Side-chain replacements in a nanobody against a Burkholderiaceae RNA-binding protein

The surface that this nanobody covers in the models, on an RNA-binding protein from Burkholderiaceae, is made of several β-strands and their adjoining loops. The strands display leucine and isoleucine side chains beside a histidine and charged residues. One loop is rich in small and nonpolar residues, and another forms the largely charged C-terminal tail.

Target sequence: MAELLLINVEEHARDDEVGAFLTRYGFPLFDSIERVPAGIGDPIALLRFSTLSSVALYTLRARIDHMSWRGRSIRAHILPDRKV

Starting nanobody (VHH) sequence: DVQLVESGGGLVQPGGSLRLSCAASGFTFDPYTMGWFRQAPGKEREFIGAILIDVDITYYAISERGRFTISRDNSKNTLYLQMNSLRPEDTAVYYCAAAEYFHPRETEPEYMDYWGQGTLVTVSS

Predicted complex (target, then binder):
Amino acid sequence: MAELLLINVEEHARDDEVGAFLTRYGFPLFDSIERVPAGIGDPIALLRFSTLSSVALYTLRARIDHMSWRGRSIRAHILPDRKV
Amino acid sequence: DVQLVESGGGLVQPGGSLRLSCAASGFTFDPYTMGWFRQAPGKEREFIGAILIDVDITYYAISERGRFTISRDNSKNTLYLQMNSLRPEDTAVYYCAAAEYFHPRETEPEYMDYWGQGTLVTVSS
């Protein structure tokens, strides 16, 4: 399960809109998306992909990092594997 | 054994500032998240803000409206909460918390794995 953290995703964008944006740039459909509850600071979303290799995710992240979407500059981070 | 030890609480006048510290030790693996909560008498524990350690991103409850700042030292062993423009309503026990895994719902207390014992902040003239 690959985990991608998206920062500064417009917080009123629907989950299906986020998915559509990502598939336009080569991502598969995410298996899940969770938004950190509304707060002060850049909105945070955690996306999970069961079908991506680490190499593929690394390449796809680079395509969208710093991209402007819905008036916001998006940051994308791959979360490290857990050691549990 | 994991330990989180808060310090820096005390009595402060309205409009004043206070900096809380949380010393962290004993983790087998570094936590993904560290954060601050508070609990006023008769109220539920309330999320203040958190830092995502690996990516160095801070996130705050909307209710704080920029009065509080979370930071950590260069060694990453100590978490700080800088509180400015304090009001009597900020009187509470302040808790440091940590999570070994990132949980998007960690603004809720049940999603944190470790807690400190708390430090009392009293804002009163």
């Amino acid at each position: 399960m690959a985990e991608l953290l998206l920062i500064n995703v417009e917080e009123h964008a629907r989950d299906d809109e986020v998915g559509a944006f990502l598939t336009r740039y080569g991502f598969p459909l995410f298996d899940s998306i969770e938004r950190v509850p509304a707060g002060i600071g850049d909105p945070i979303a955690l996306l999970r992909f069961s079908t991506l290799s680490s190499v593929a995710l690394y390449t796809l992240r680079a395509r969208i990092d710093h991209m402007s979407w819905r008036g916001r500059s998006i940051r994308a981070h791959i979360l490290p594997d857990r050691k549990v | 054994d994991v330990q989180l030890v808060e310090s820096g609480g005390g009595l402060v006048q309205p409009g004043g500032s206070l900096r809380l510290s949380c010393a962290a030790s004993g983790f087998t693996f570094d936590p993904y998240t560290m954060g601050w909560f508070r609990q006023a008498p008769g109220k539920e524990r309330e999320f203040i803000g958190a830092i995502l350690i690996d990516v160095d991103i801070t996130y705050y409850a909307i209710s704080e409206r920029g009065r509080f700042t979370i930071s950590r030292d260069n060694s990453k062993n100590t978490l700080y909460l800088q509180m400015n423009s304090l009001r009597p309503e900020d009187t509470a026990v302040y808790y440091c918390a940590a999570a070994e895994y990132f949980h998007p719902r960690e603004t809720e207390p049940e999603y944190m794995d470790y807690w400190g014992q708390g430090t009392l902040v009293t804002v009163s003239s």

All structures and outcomes here are computed, reflecting how good an interface is predicted to be, and none has been checked by experiment. Residues are numbered sequentially along each chain, without an antibody numbering scheme. Every replacement is in the binder, and each round is made on and compared with the working design, the best variant so far.

Round 1 makes I57D+F102Q, putting polar side chains in place of hydrophobic ones in CDR2 and CDR3. The starting design cannot be placed reliably on the target, so neither old residue has assignable contacts. The variant scores below the start. Its placement is also uncertain. Loss of nonpolar surface is a plausible cause, but the two replacements cannot be separated.

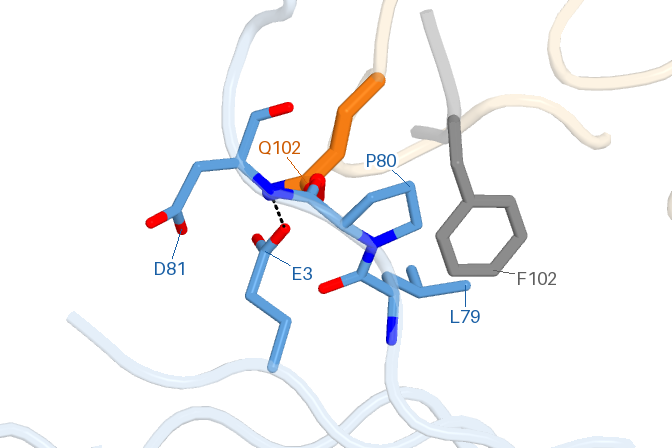
F102Q near target Glu3, Leu79, Pro80 and Asp81, with the old binder laid onto the new pose, the old side chain gray, the new one orange and target residues blue. Throughout, dashed lines are the polar contacts of just the one model drawn; the discussion ignores those that don't recur across predictions.

Round 2 tries F29Y+Y101E+F102K, altering three aromatic residues whose partners are unknown. Predicted affinity decreases, and no dependable binding geometry emerges. Exchanging two neighboring CDR3 rings for flexible, charged side chains may remove surface that could be buried, although the hydroxyl added in CDR1 could also contribute.

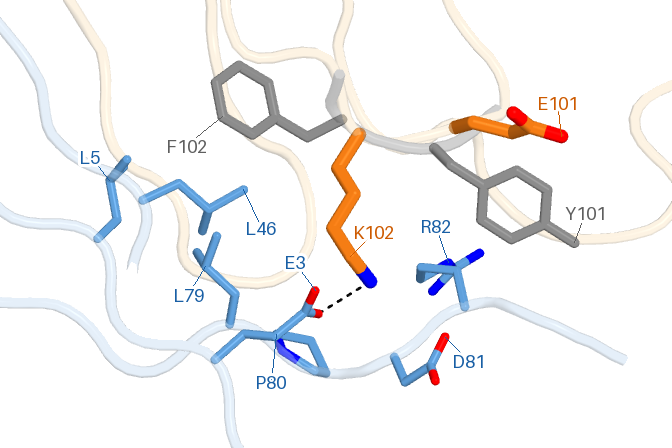
F102K and Y101E with target Glu3, Leu5, Leu46, Leu79 and Arg82.

In round 3, F29I+Y32F changes two CDR1 residues, again with no established contacts. The variant scores about level with the start, which remains the working design. Both new side chains are hydrophobic and the pair appears tolerated, but the complex is too uncertain to show why.

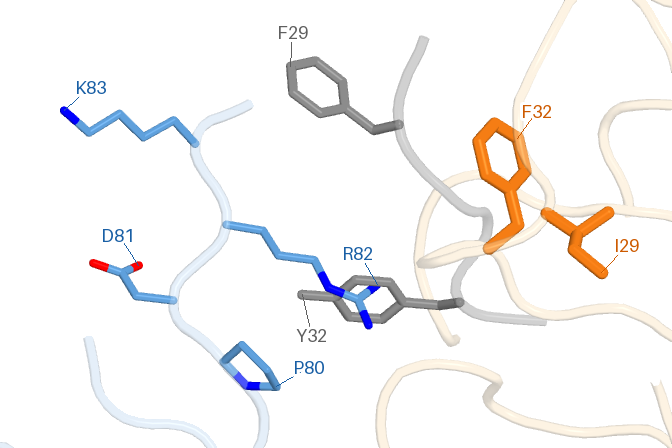
Y32F and F29I with target Pro80, Asp81, Arg82 and Lys83.

Round 4 makes F102G alone, removing a CDR3 side chain whose position on the target is undefined. The replacement is computed to be unfavorable. There are still no trustworthy contacts, but here the effect belongs to a single position. Glycine both deletes the ring and loosens the backbone, and either could be costly.

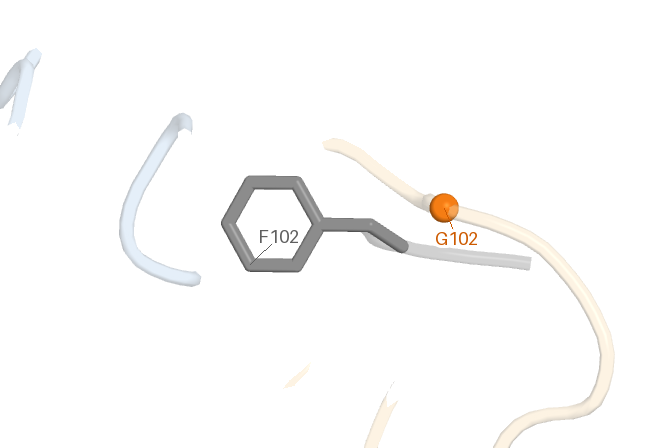
F102G, with the old binder laid onto the new pose and no target residue near enough to draw.

Round 5 applies Y101R+F102E to the same unplaced CDR3 rings as round 2, with the charges in the opposite order. Predicted affinity decreases, and the binding mode stays unresolved. Since neither arrangement helps, the loss of aromatic character may matter more than the sign of the charges.

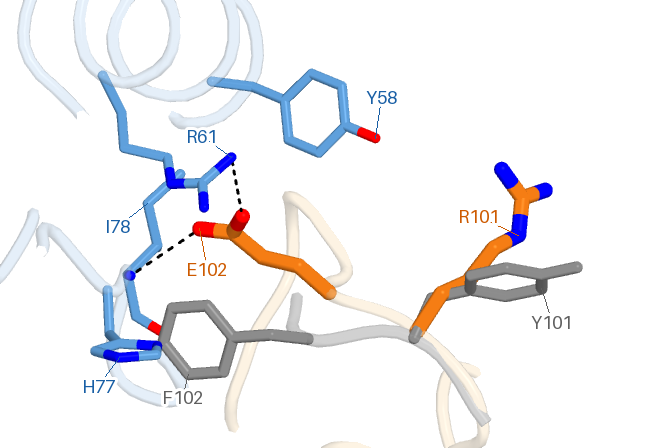
F102E and Y101R near target Tyr58, Arg61, His77 and Ile78, with the old binder laid onto the new pose.

Round 6 combines D54Q+F102Y+T107D, at positions with no assigned partners. This variant scores below the start and likewise lacks a reliable placement. Tyrosine keeps the ring at binder position 102 but adds a hydroxyl, which could be expensive to bury. The two accompanying charge changes are also possible causes.

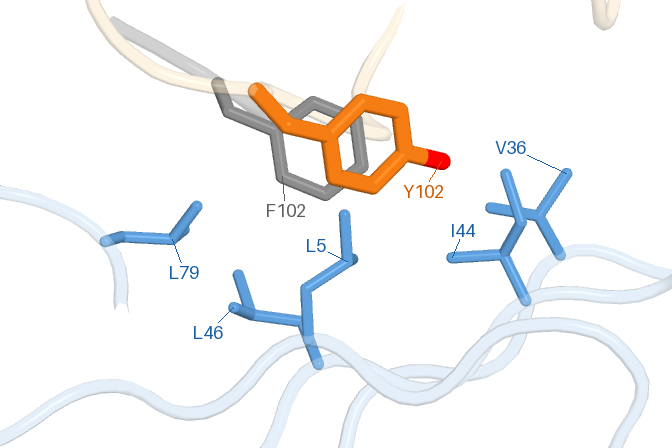
F102Y among target Leu5, Val36, Ile44, Leu46 and Leu79.

Round 7 introduces Y32F+Y59L+P104N, one replacement in each CDR, with the original contacts unknown. The combination is computed to be unfavorable, and the uncertain model offers no explanation. Y32F was part of a neutral pair in round 3, which tentatively points to the loss of the Tyr59 ring or of the backbone restraint that Pro104 gives the binder.

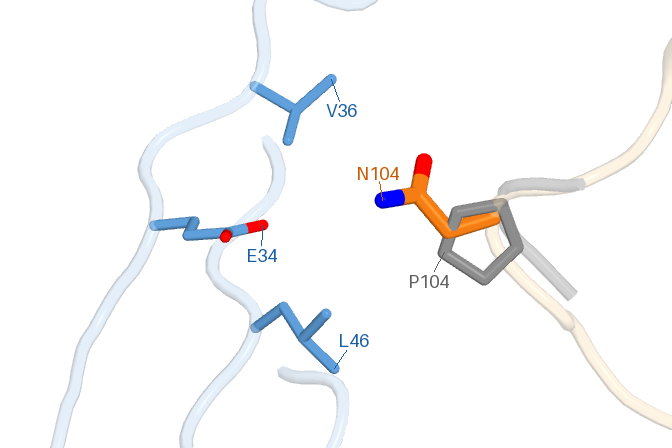
P104N near target Glu34, Val36 and Leu46, with the old binder laid onto the new pose.

In round 8, Y59F+T107N takes the hydroxyl from a CDR2 tyrosine and turns a CDR3 threonine into an amide, neither having defined contacts. Predicted affinity decreases, so the start is kept. The variant has no settled pose either. A lost hydrogen bond donor at binder position 59 is one possible reason, but T107N cannot be excluded.

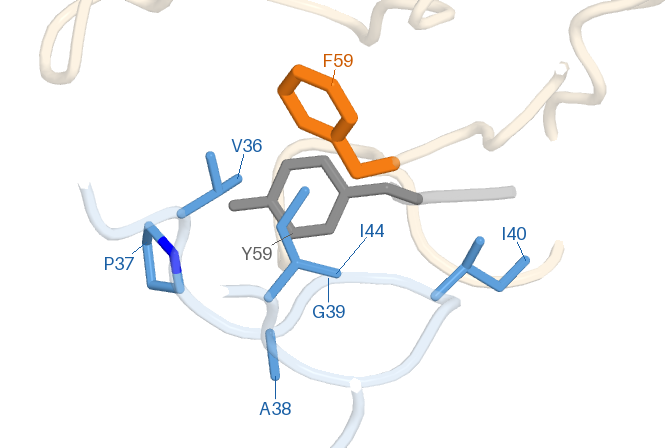
Y59F beside target Val36, Pro37, Ala38, Gly39, Ile40 and Ile44.

Round 9 makes D54E, lengthening by one methylene an acidic CDR2 side chain with no known partner. Predicted affinity increases, and the variant becomes the working design. The binder can now be placed on the target well enough to read its contacts. Its Glu54, however, makes no persistent contact, so the contacts do not explain the gain.

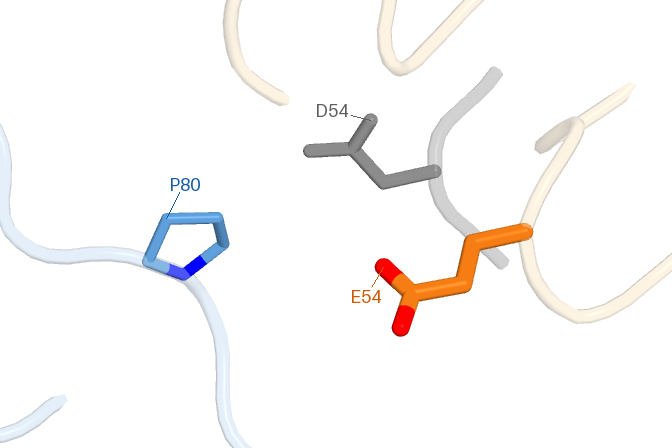
D54E with target Pro80.

Round 10 tests F102S+T107N. In the working design, binder Phe102 sits among target Leu5, Val36, Ile44, Leu46 and Leu79, and its backbone hydrogen-bonds to target Arg82. Binder Thr107 only grazes target Val36 and Pro37. The variant scores far below the working design and loses its defined placement. Serine is small and polar and could hardly cover this hydrophobic patch, an interpretation that agrees with the result for F102G alone.

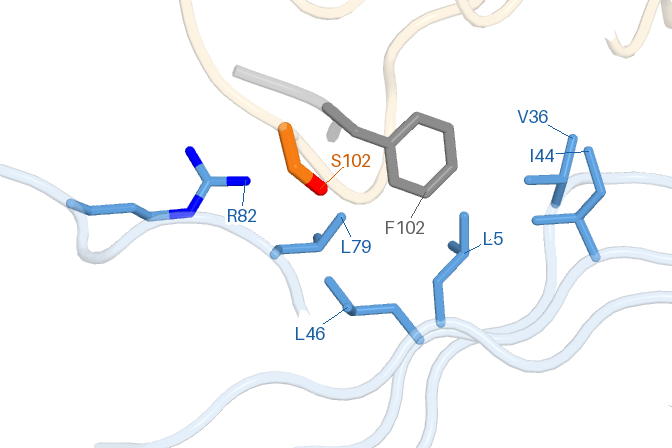
F102S among target Leu5, Val36, Ile44, Leu46, Leu79 and Arg82, with the variant laid onto the earlier design's pose.

Round 11 makes L52Y+V55Q+F102L. Binder Leu52 lightly brushes target Leu5 and Ile44, binder Val55 rests against target His77, and binder Phe102 occupies the hydrophobic patch. Predicted affinity decreases sharply, and no reliable complex remains. Leucine preserves hydrophobicity but lacks the broad, flat face of a ring. Added bulk at position 52 or polarity at 55 could equally disturb the fit.

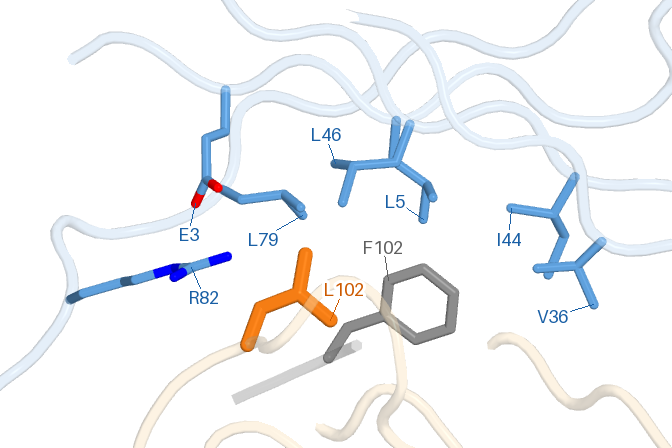
F102L with target Glu3, Leu5, Val36, Ile44, Leu46, Leu79 and Arg82.

Round 12 brings Y32F+T58S+Y101R. Binder Tyr32 lies against target Leu79 and Pro80, binder Thr58 has marginal contact with target Ile40, and binder Tyr101 leans on target Arg82. The set is computed to be favorable, and all three replacements enter the working design. Phe32 now meets target Leu5 and Leu79, while Ser58 has no lasting contact. Arg101 still lies along target Arg82, although the backbone hydrogen bond from binder Phe102 to that residue is lost. A ring without a hydroxyl may suit the two leucines better, but Y32F is not isolated here and brought no gain in its earlier combinations.

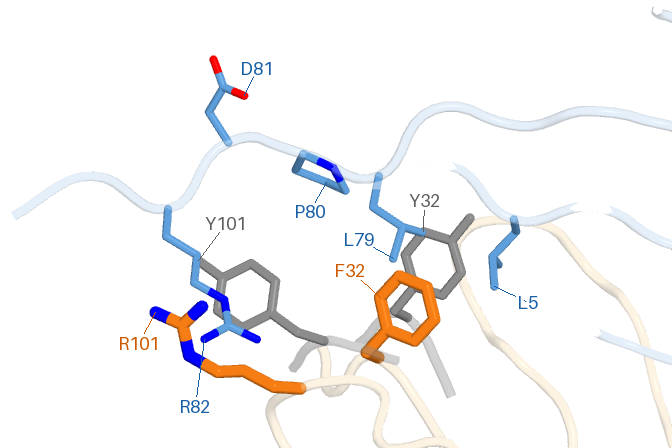
Y32F and Y101R with target Leu5, Leu79, Pro80, Asp81 and Arg82.

In round 13, L52H+V55I+R101F alters binder residues that contact target Ile44, His77 and Arg82, respectively. The result falls far below the working design, and the new contacts cannot be assigned. Histidine brings polarity next to a nonpolar isoleucine, and the larger residue at 55 may crowd its partner. Phenylalanine resembles the tyrosine previously accommodated at 101, which makes the CDR2 replacements the likelier cause without proving it.

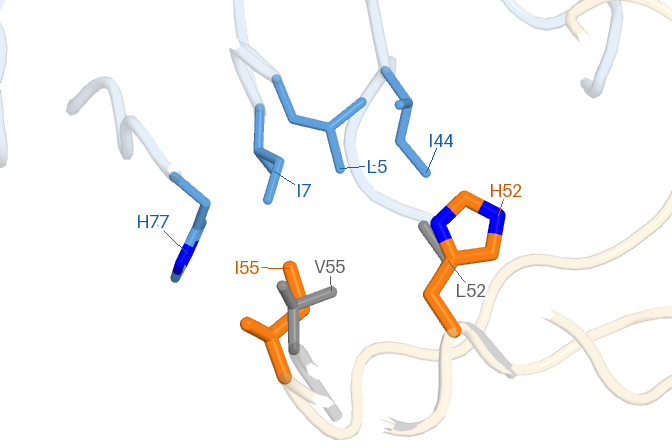
V55I and L52H near target Leu5, Ile7, Ile44 and His77, with the variant laid onto the earlier design's pose.

Round 14 makes L52W+E54V. Binder Leu52 rests on target Ile44, whereas binder Glu54 just reaches target Pro80. The pair is computed to be strongly unfavorable, and the pose becomes uncertain. Every variant with a ring at position 52 has fared badly, consistent with limited room there. Each also carries other changes, however, and this one removes the glutamate that helped in round 9.

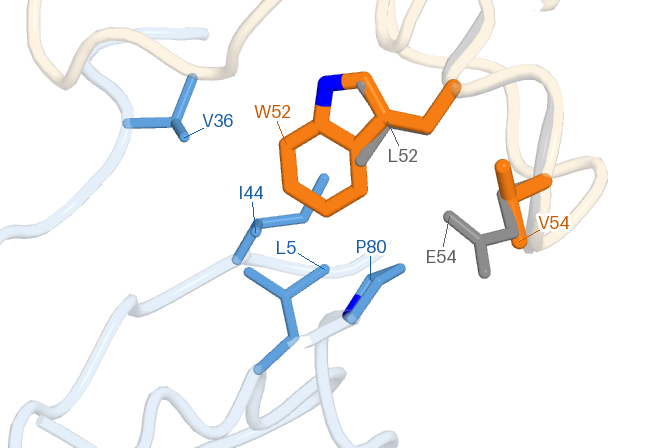
L52W and E54V near target Leu5, Val36, Ile44 and Pro80, with the variant laid onto the earlier design's pose.

Round 15 applies R101Y+E106F. Binder Arg101 lies against target Arg82, and binder Glu106 has no stable partner. Predicted affinity increases, and both replacements are carried forward. Tyr101 keeps the contact with target Arg82 and hydrogen-bonds to the backbone of target Lys83, while Phe106 settles on target Val36. Elsewhere, the backbone of binder Val55 gains a hydrogen bond to target Arg75, and binder Tyr59 bonds to the target backbone at Pro37 and Gly39. Binder Tyr60 loses its packing against target Ile40. The gain may come from wider nonpolar coverage, from removing a positive charge beside an arginine, or from the added hydrogen bonds, and neither replacement can be credited alone.

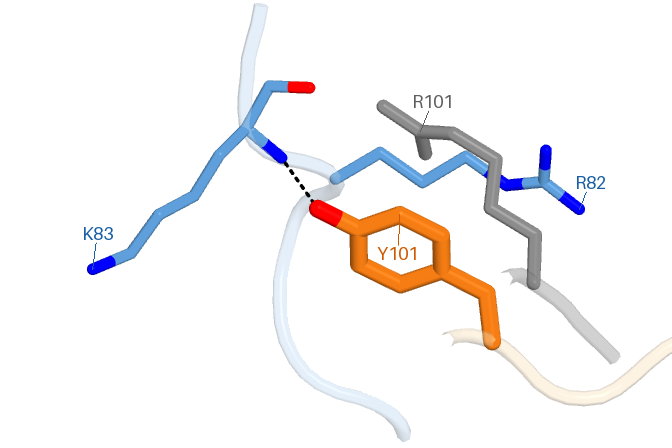
R101Y with target Arg82 and Lys83.

Round 16 tests V55D+Y59S. Besides making the hydrogen bonds just described, binder Val55 contacts target Ile7 and His77, and binder Tyr59 nestles against target Val36, Gly39, Gly41 and Ile44. The variant scores far below the working design. Neither Asp55 nor Ser59 holds a steady contact, and the binder shifts. Its Ile57 leaves target Ile44 and meets His77, its Glu54 loses that histidine, and the backbone hydrogen bond between its Tyr60 and target Ile40 disappears. Binder Tyr101 gains packing against target Lys83, evidently too little to compensate. The short polar side chains probably cannot hold CDR2 on this mostly nonpolar surface.

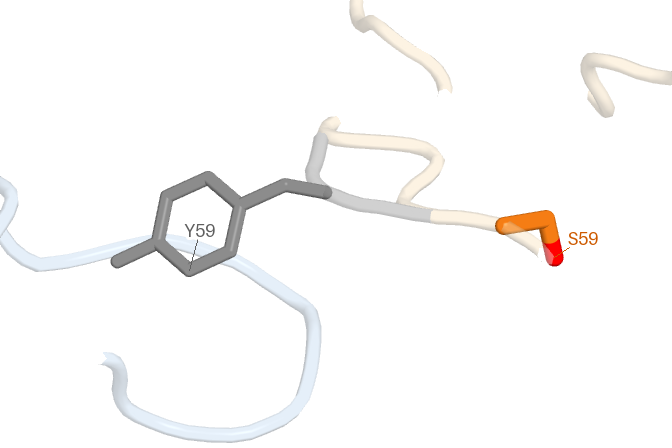
Y59S, with the old binder laid onto the new pose and no target residue near enough to draw.

Round 17 makes Y59R+F102R, exchanging the binder ring that lies along the target's Val36 to Gly41 loop and the one that covers its hydrophobic patch. Predicted affinity decreases greatly. In a shifted pose, Arg59 touches target Ile40 and Ile44 without the tyrosine's hydrogen bonds. Arg102 forms a salt bridge with target Glu3 and hydrogen bonds with target Arg48 and Pro80, but retains only Leu79 of the patch and sits close to the like charge of target Arg82. Binder Phe29 and Asp30 gain contacts with that arginine, while binder Phe32 and Val55 lose target Leu79 and Ile7, respectively. The new polar interactions apparently do not repay the lost nonpolar burial.

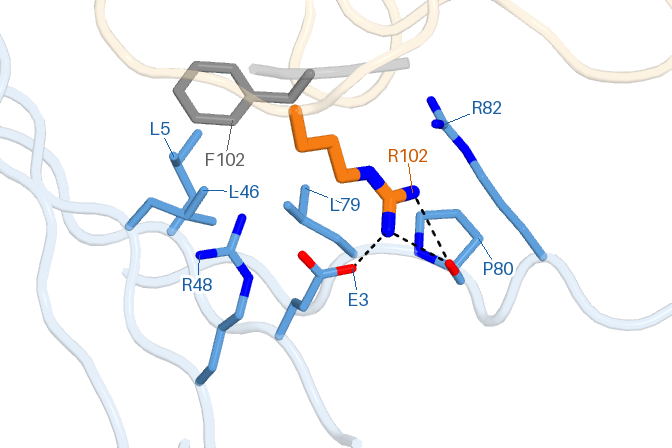
F102R with target Glu3, Leu5, Leu46, Arg48, Leu79, Pro80 and Arg82.

Round 18 makes T107Q, where the binder's threonine only skims target Pro37. Predicted affinity is essentially unchanged, and the working design is kept. Gln107 reaches far enough to hydrogen-bond to the backbone of target Pro37. At the rim of an interface, such a bond may merely offset the cost of displacing water and ordering a longer side chain.

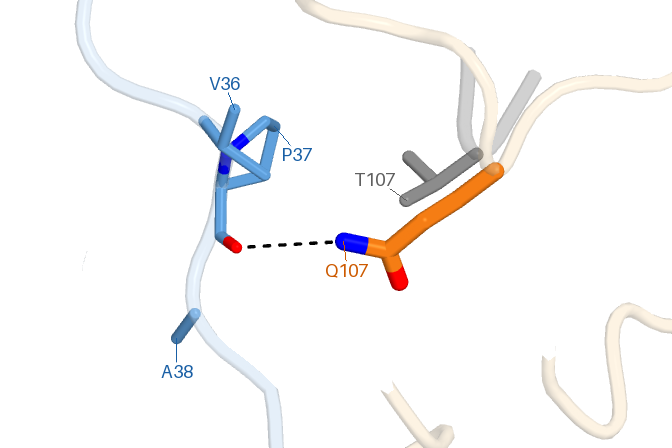
T107Q beside target Val36, Pro37 and Ala38.

The best design overall is that of round 15, which differs from the start by Y32F+D54E+T58S+E106F. It scores far above the starting design, and its interface is predicted with moderate confidence.

Final nanobody sequence: DVQLVESGGGLVQPGGSLRLSCAASGFTFDPFTMGWFRQAPGKEREFIGAILIEVDISYYAISERGRFTISRDNSKNTLYLQMNSLRPEDTAVYYCAAAEYFHPRFTEPEYMDYWGQGTLVTVSS

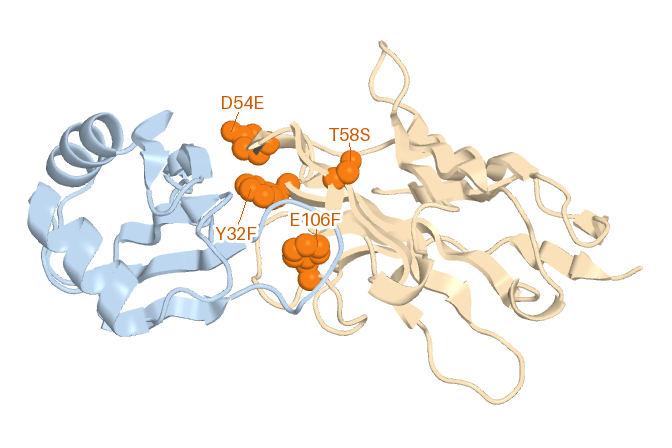
The whole final complex, with the target pale blue, the binder pale orange and the side chains that differ from the start as orange spheres.

The predictions favor a binder that covers this target's nonpolar surface with aromatic and aliphatic side chains and hydrogen-bonds to the flanking loops. At the center is binder Phe102, over target Leu5, Val36, Ile44, Leu46 and Leu79. Every variant that replaces it scores lower, although only glycine is tested alone. Binder Phe32, Pro104 and Phe106 extend the coverage at target Leu79, Leu46 and Val36, respectively. Tyrosine suits binder positions 59 and 101, where it can both pack and bond to the target backbone, at the Pro37 to Gly39 stretch and the C-terminal tail.

In CDR2, the models favor the aliphatic Leu52, Val55 and Ile57, the latter two covering target Ile7, Ile44 and His77 between them. They also prefer glutamate to aspartate at binder position 54, which in the final complex rests against target His77. Binder framework residues Tyr60 and Ile62 add a backbone hydrogen bond and packing along target Ala38 to Ile40. With the caution that most replacements are tested in groups, the predictions argue against rings at binder position 52, polar or larger residues at 55, and any exchange of the rings at 59 and 102 for small or charged side chains, even where a new salt bridge results.